User: How can an antibody grip a site where charged side chains sit among nonpolar patches, so that covering the surface risks stripping water from groups that need polar partners? The target is a helix-turn-helix protein from Chitinophagaceae.

Target sequence: MNALQEEEILKEFGKKLQKLRKAKKLSIRNFAYAAELSVSYVQKLEAGLSNPSYTTLLKIIDTLSVDLNHFASEF

Starting antibody Fv: VH: EVKLLESGGGLVKPGGSLKLSCTASGILIIVRSISWVRQIPEKRLEWVASISADGTTYYPDSVAGRFTISRDNVRNILYLQMSSLRSEDTALYYCARLKVPGYWGQGTLVTVSS VL: DIVMTQAAFSNPVTLGTSASISCRSTKSLVYSDGITYLYWYLQKPGQSPQLLIYQVSERGSGVPNRFSSSGSGTDFTLRISRVEAEDVGVYYCAQELGNRSTFGGGTKLEIK

Modelled complex:
């Protein structure tokens, strides 16, 4: 595993997160509140600039009513 | 669909103890702020305990030292352990998420009477 | 603690007209993040409370747009346009700063 592979994975996660959030008609501010995350952290996640912890993932999937498989994908 | 179901209410004498349970489905309480709120019939709502997403607990002075909120992360169950019960603790006890999305159970009745 | 104050009754309203319910807090509900943590709940007869409004003006899931709320700092108003029979119940304002909550005494909406 190298930094380029990690960056690509995080960018994909961020794109999927943004797509799901927008499908639920949630602004970044309202999603951050519902997920109990900071606005700046959500922005970093959607930009692929932060690697979410497992507990962060649990907050996200619970808030969006999806499971982890929605974020597992192939390039 | 989120469901919160309280149980464990009943009749207890002053000075006694009771443990309430809230079974949750459709929401992961392990990473959520979840609360207990009580209501004396046809009177105001009173918050009595919260547990934050990081596990920190909060209580108003009226119950501090007598009530303990906790959760079973594996079973997705919230608890309220009540001790040193008084007649003014008689109420319908709701399990609730007071943030968004907001959810409330149907309540379990606790009656403290000699 | 922050005290939330409401009148116990609204003026009775005719179906299809508008109603307003006032709420006042003893301290500003604006938190350091710039967000105002004011909520409105409806408890219909025989039911549990349900979330109507969060953060002053945001409607909860499934709440019709005839419910709206405004206000600042310490003074807040819930407005219900085109009141329907199903709107009967007790409306509570609440603050939820810092994982601690206090509720107003509730305002009962009555239909003429």
């Amino acid at each position: 595993m190298n930094a380029l592979q990690e960056e690509e994975i995080l960018k994909e996660f961020g794109k999927k997160l943004q797509k799901l959030r927008k499908a639920k008609k949630l602004s970044i501010r309202n999603f951050a509140y519902a997920a109990e995350l900071s606005v700046s952290y959500v922005q970093k996640l959607e930009a692929g600039l932060s690697n979410p912890s497992y507990t962060t993932l649990l907050k996200i999937i619970d808030t969006l009513s999806v499971d982890l498989n929605h974020f597992a994908s192939e390039f | 669909e989120v469901k919160l179901l309280e149980s464990g209410g009943g009749l207890v004498k002053p000075g006694g103890s009771l443990k309430l349970s809230c079974t949750a489905s459709g929401i992961l309480i392990i990473v959520r702020s979840i609360s207990w709120v009580r209501q004396i019939p046809e009177k105001r709502l009173e918050w009595v305990a919260s547990i934050s997403a990081d596990g920190t607990t909060y209580y108003p002075d009226s119950v501090a030292g007598r009530f303990t909120i906790s959760r079973d992360n594996v079973r997705n169950i919230l608890y309220l352990q009540m001790s040193s019960l008084r007649s003014e603790d008689t109420a319908l006890y709701y399990c609730a998420r007071l943030k968004v999305p907001g959810y409330w159970g149907q309540g379990t009745l606790v009656t403290v009477s000699s | 603690d922050i005290v939330m104050t409401q009148a116990a009754f609204s003026n009775p309203v005719t179906l299809g007209t508008s109603a307003s319910i006032s709420c006042r807090s003893t301290k500003s509900l604006v938190y350091s993040d710039g967000i105002t943590y004011l909520y409105w709940y409806l408890q219909k007869p025989g039911q549990s409370p349900q979330l109507l409004i969060y953060q002053v003006s945001e409607r909860g899931s499934g709440v019709p747009n005839r419910f709206s709320s405004s206000g600042s700092g310490t003074d807040f108003t819930l407005r219900i346009s085109r009141v329907e029979a199903e709107d009967v119940g007790v409306y509570y304002c609440a603050q939820e700063l810092g994982n601690r909550s206090t509720f107003g005494g509730g305002t009962k909406l009555e239909i003429k």

Advisor: It has to match shape while supplying those partners. All structures and binding effects described here are computed predictions, not bench measurements. Numbering runs sequentially along each chain, and each step is made on, and compared with, the best design so far, called the reference.

User: What happens with heavy Arg32 to Tyr and heavy Ala53 to Ser?

Advisor: Predicted affinity decreases, so the start remains the reference. Neither design can be placed reliably on the target, leaving no contacts to explain the difference.

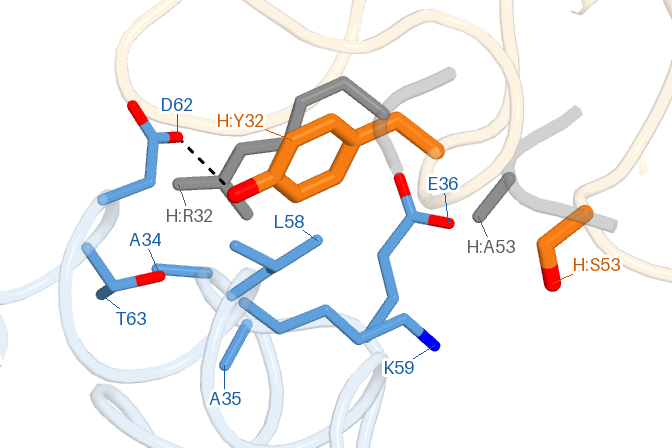
Heavy Arg32 to Tyr and Ala53 to Ser near target Glu36 and Asp62, with old side chains gray, new ones orange and target residues blue. In every panel, a dashed line is a polar contact in that particular model; the text counts only contacts that most of the models share.

User: And heavy Tyr103 to Arg?

Advisor: Computed binding goes up, and the replacement is kept. This CDR-H3 position trades an aromatic ring for a positive charge, but the arginine makes no consistent target contact, so the cause is unclear.

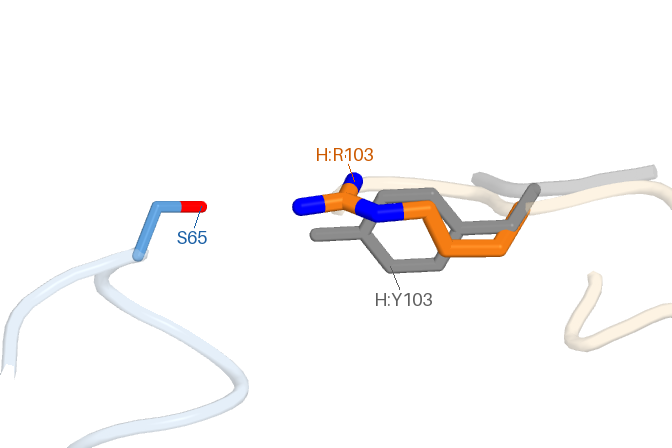
Heavy Tyr103 to Arg near target Ser65, with the old binder overlaid on the new pose.

User: What about heavy Ile27 to Asn and heavy Arg32 to Asn, both in CDR-H1?

Advisor: Predicted affinity increases greatly, making this the reference. Heavy Arg32 forms salt bridges with target Glu36 and Asp62 and hydrogen bonds to Thr63 and the Ala34 backbone. The shorter, neutral asparagine bonds to target Asp62, Thr63 and the Lys59 backbone. Heavy position 27 loses its contact with target Asp62, where heavy Leu28 now rests, while heavy Ile29 meets target Leu58. The loop may fit more closely, though neither replacement can be credited alone.

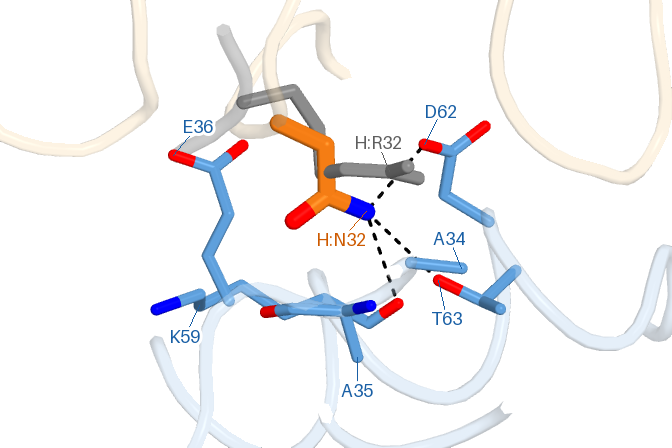
Heavy Arg32 to Asn among target Glu36, Lys59, Asp62 and Thr63.

User: How about heavy Ile29 to Ser, heavy Ala53 to Phe, light Ile35 to Tyr and light Leu97 to Phe?

Advisor: Computed binding is about level, so the reference stays. The small heavy Ser29 only grazes target Leu58, and heavy Phe53 shifts its packing from target Glu36 to Lys59. Light Tyr35 adds a hydrogen bond to target Arg29, while light Phe97 lies against target Tyr33 as leucine does. Gains and losses may cancel.

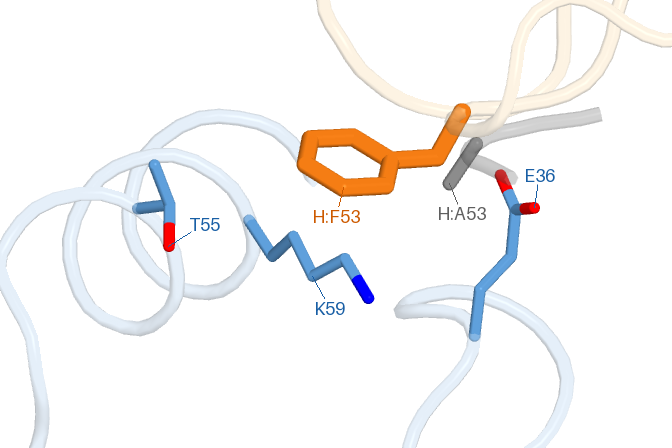
Heavy Ala53 to Phe beside target Glu36, Thr55 and Lys59.

User: What follows from heavy Val100 to Ile, heavy Arg103 to Ser, light Tyr54 to Asp and light Glu96 to Asp?

Advisor: This step scores far below the reference and is discarded, with no dependable placement. In the reference, heavy Arg103 now forms a salt bridge with target Asp62, heavy Val100 and light Tyr54 cover target Leu26, and light Glu96 hydrogen-bonds to target Tyr33. Disturbing any of these could contribute.

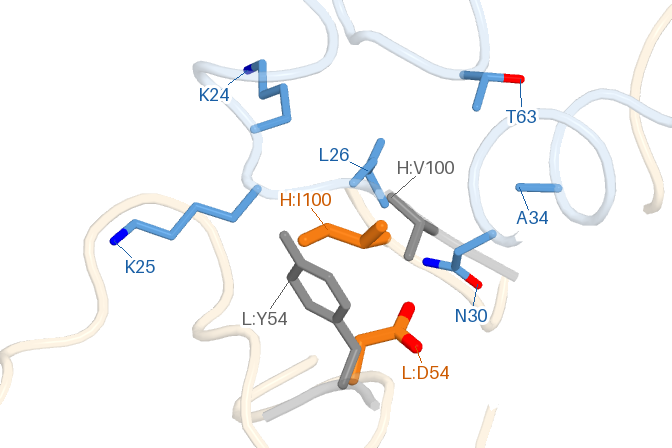
Light Tyr54 to Asp and heavy Val100 to Ile, overlaid on the reference pose near target Lys24 and Leu26.

User: And heavy Thr57 to Leu with heavy Val100 to Pro?

Advisor: Predicted affinity hardly moves, and neither is kept. Heavy position 57 has no stable contact either way. Proline exchanges valine's packing against target Leu26 for Tyr33 and Ala34. Light Tyr39 gains a hydrogen bond to target Tyr33 as heavy Asn32 loses its bond to target Thr63, suggesting an even trade.

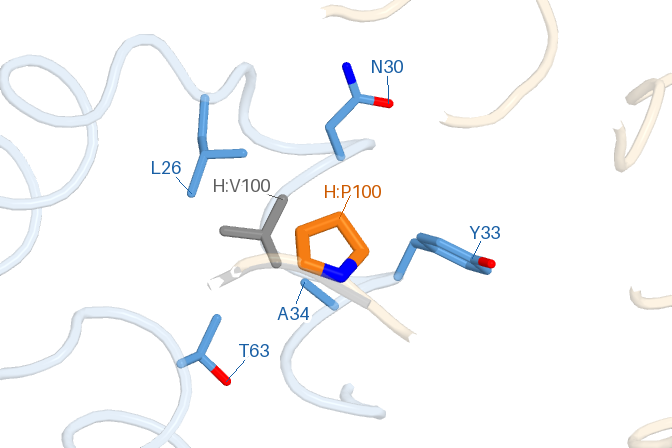
Heavy Val100 to Pro near target Leu26, Tyr33 and Ala34.

User: What about heavy Ala53 to Thr with heavy Lys99 to Arg?

Advisor: Computed binding goes down, so both are dropped. Heavy Arg99 retains lysine's packing and adds a hydrogen bond to the target Tyr33 backbone. However, heavy Thr53 lacks alanine's backbone bond to target Glu36, and heavy Asn32 lets go of target Lys59. Those losses may outweigh the gain.

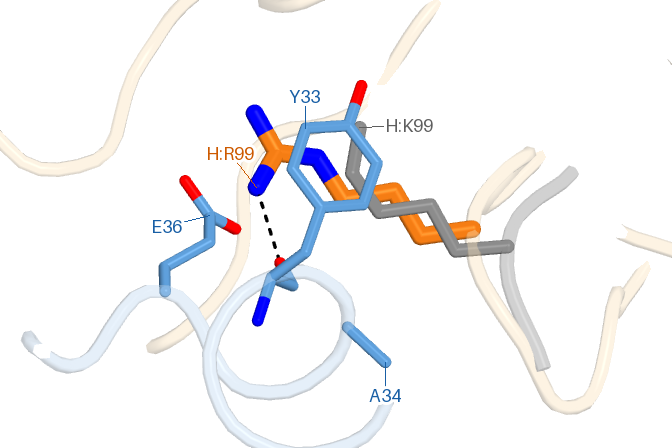
Heavy Lys99 to Arg beside target Tyr33, Ala34 and Glu36.

User: How do heavy Ile29 to Val, heavy Asn32 to Ser, heavy Asp54 to Glu and light Tyr54 to Arg fare?

Advisor: Predicted affinity decreases sharply, and the reference stands. No trustworthy complex emerges. The shorter heavy Val29 and Ser32 may fall short of target Leu58 and Asp62, while light Arg54 would put charge beside target Leu26 and Lys24. Heavy Asp54 only brushes target Glu36 to begin with.

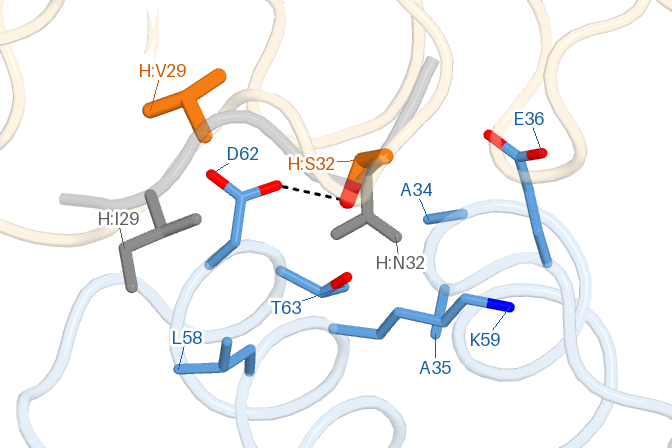
Heavy Asn32 to Ser and Ile29 to Val near target Leu58, Lys59, Asp62 and Thr63.

User: And heavy Leu28 to Met with light Glu96 to Leu?

Advisor: The pair scores far below the reference and is set aside, its binding geometry uncertain. Leucine cannot reproduce the hydrogen bond from light Glu96 to target Tyr33. That is a plausible cause, but methionine may also upset the packing of heavy Leu28 against target Asp62.

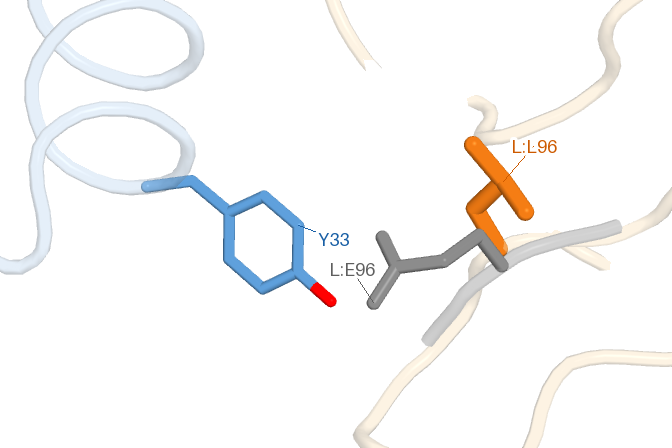
Light Glu96 to Leu, overlaid on the reference pose beside target Tyr33.

User: What does heavy Pro101 to Phe do?

Advisor: Computed binding goes down steeply, so proline stays. Phenylalanine still touches target Thr63 and also reaches Ala34, but heavy Arg103 loses its salt bridge and backbone bond to target Asp62 and ends up near the similarly charged target Lys24. Adding bulk while removing proline's constraint probably rearranges CDR-H3.

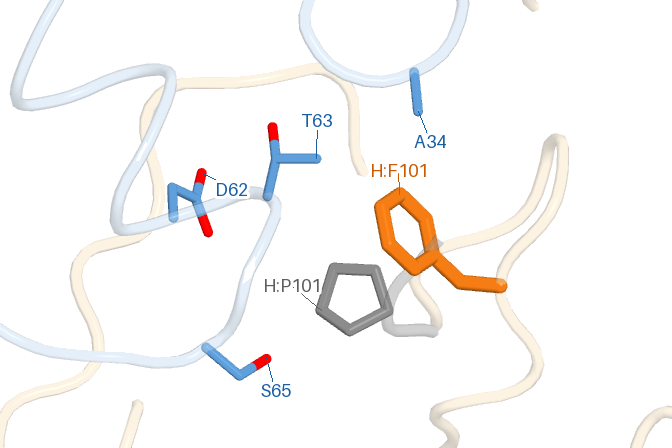
Heavy Pro101 to Phe near target Ala34, Asp62 and Thr63.

User: And heavy Lys99 to Arg by itself?

Advisor: It scores level with the reference, which is retained. Arginine adds hydrogen bonding to target Tyr33, while light Tyr54 loses its bond to the target Lys24 backbone. This points to heavy Thr53, alone or together with arginine, as the liability in the earlier pairing.

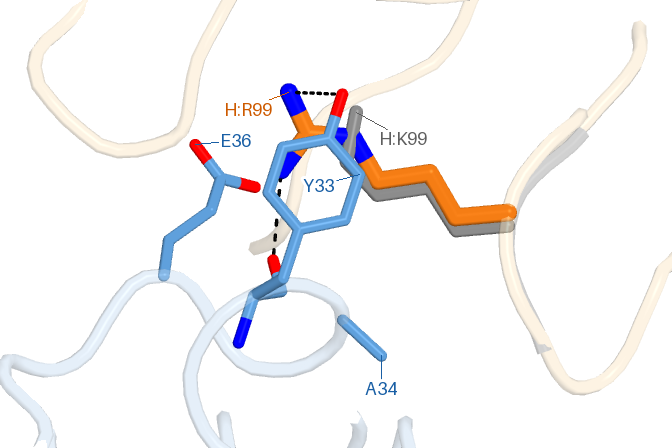
Heavy Lys99 to Arg with target Tyr33, Ala34 and Glu36.

User: What about heavy Val31 to Leu and heavy Arg97 to Ile?

Advisor: Predicted affinity decreases greatly, and neither carries forward. The variant has no reliable pose. In the reference, heavy Arg97 pairs with target Asp62 and hydrogen-bonds to Thr63 and the Ala34 backbone, which an isoleucine side chain cannot do. Leucine might also crowd target Leu58 and Lys59, where heavy Val31 sits.

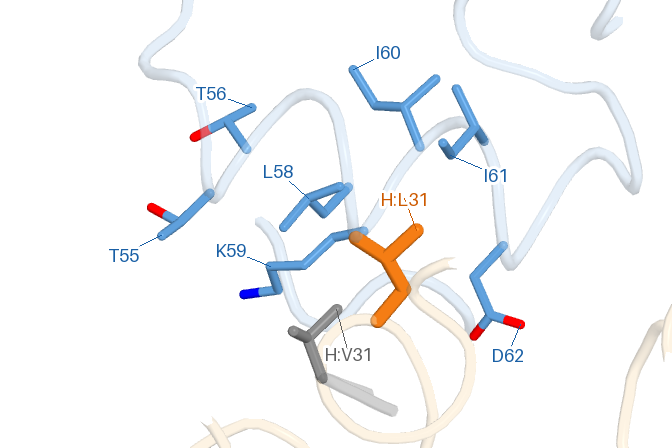
Heavy Val31 to Leu, overlaid on the reference pose near target Leu58 and Lys59.

User: How about heavy Lys99 to Arg, heavy Val100 to Pro, light Ile35 to Arg and light Gly60 to Asn?

Advisor: Computed binding goes up, and all four enter the reference. Heavy Arg99 bonds to the backbone of target Tyr33, heavy Pro100 leaves target Leu26 to rest against that tyrosine, and light Tyr39 gains packing and a hydrogen bond there. Enclosing it may help, although both heavy replacements appear in earlier, neutral steps. The light replacements offer no clear explanation: Arg35 lies against target Arg29 despite their like charges, and light Asn60 makes no lasting contact.

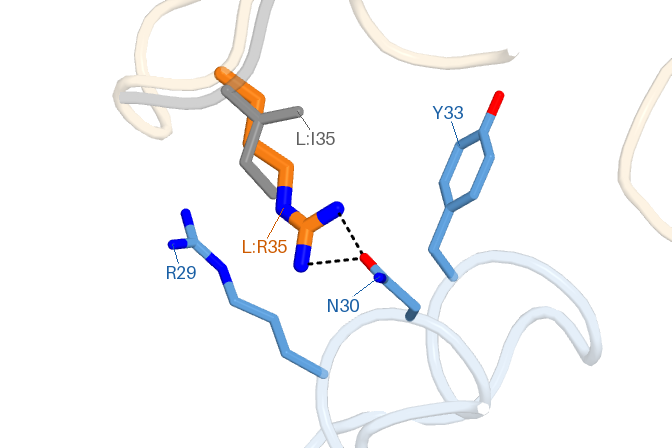
Light Ile35 to Arg near target Arg29, Asn30 and Tyr33, with the old binder overlaid on the new pose.

User: And heavy Thr56 to Asn?

Advisor: Predicted affinity is essentially unchanged, so threonine stays. Neither side chain engages the target from this CDR-H2 position. Heavy Asn32 loses hydrogen bonds to target Lys59 and Asp62, without evident cost.

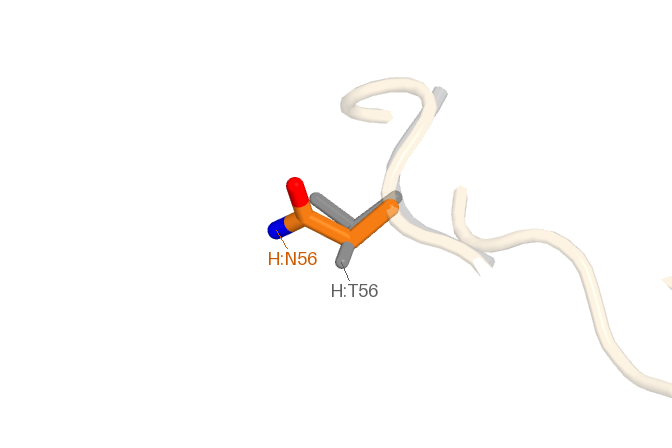
Heavy Thr56 to Asn, with no target residue close enough to draw.

User: What happens with heavy Ser33 to Tyr and light Tyr39 to Phe?

Advisor: Together they score far below the reference and are rejected. Heavy Tyr33 keeps the backbone bond to target Glu36 but loses serine's side-chain bond. Light Phe39 still touches target Tyr33 but has no hydroxyl to bond with it. Heavy Leu28 and Ile29 also lose their packing. Either missing bond, or the added bulk, could be responsible.

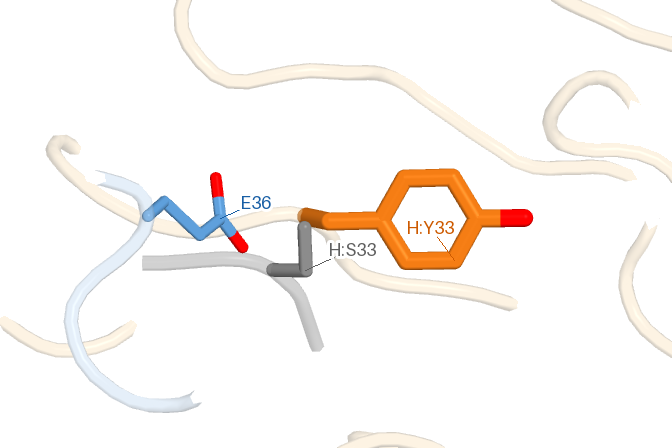
Heavy Ser33 to Tyr beside target Glu36.

User: Which design is best overall, and what does this target want?

Advisor: The best carries heavy Asn27, Asn32, Arg99, Pro100 and Arg103 with light Arg35 and Asn60. Its computed binding is far above the start's, and its interface is predicted with moderate confidence.

Final sequence: VH: EVKLLESGGGLVKPGGSLKLSCTASGNLIIVNSISWVRQIPEKRLEWVASISADGTTYYPDSVAGRFTISRDNVRNILYLQMSSLRSEDTALYYCARLRPPGRWGQGTLVTVSS VL: DIVMTQAAFSNPVTLGTSASISCRSTKSLVYSDGRTYLYWYLQKPGQSPQLLIYQVSERNSGVPNRFSSSGSGTDFTLRISRVEAEDVGVYYCAQELGNRSTFGGGTKLEIK

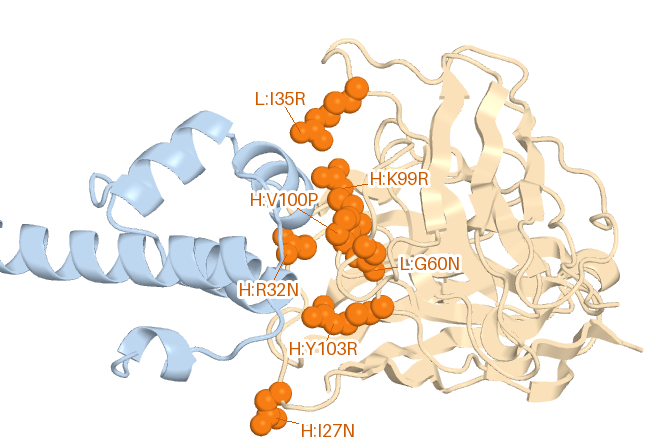
The whole final complex, with the target pale blue, the binder pale orange and side chains that differ from the start as orange spheres.

The predictions favor positive and polar partners around target Asp62 and Thr63: arginines at heavy 97 and 103, a compact amide at heavy 32, and proline at heavy 101, which apparently holds the loop in place. Aliphatic heavy Ile29 and Val31 cover target Leu58, and the small hydroxyl of heavy Ser33 suits target Glu36. Target Tyr33 takes both packing and hydrogen bonds, supplied by heavy Arg99, heavy Pro100 and light Tyr39.

The clearest thing to avoid is phenylalanine at heavy 101. Less certainly, because the replacements come in groups, the predictions disfavor threonine at heavy 53, charge at light 54, removing the arginines that meet target Asp62, and giving up the hydrogen bonds of heavy Ser33, light Tyr39 or light Glu96.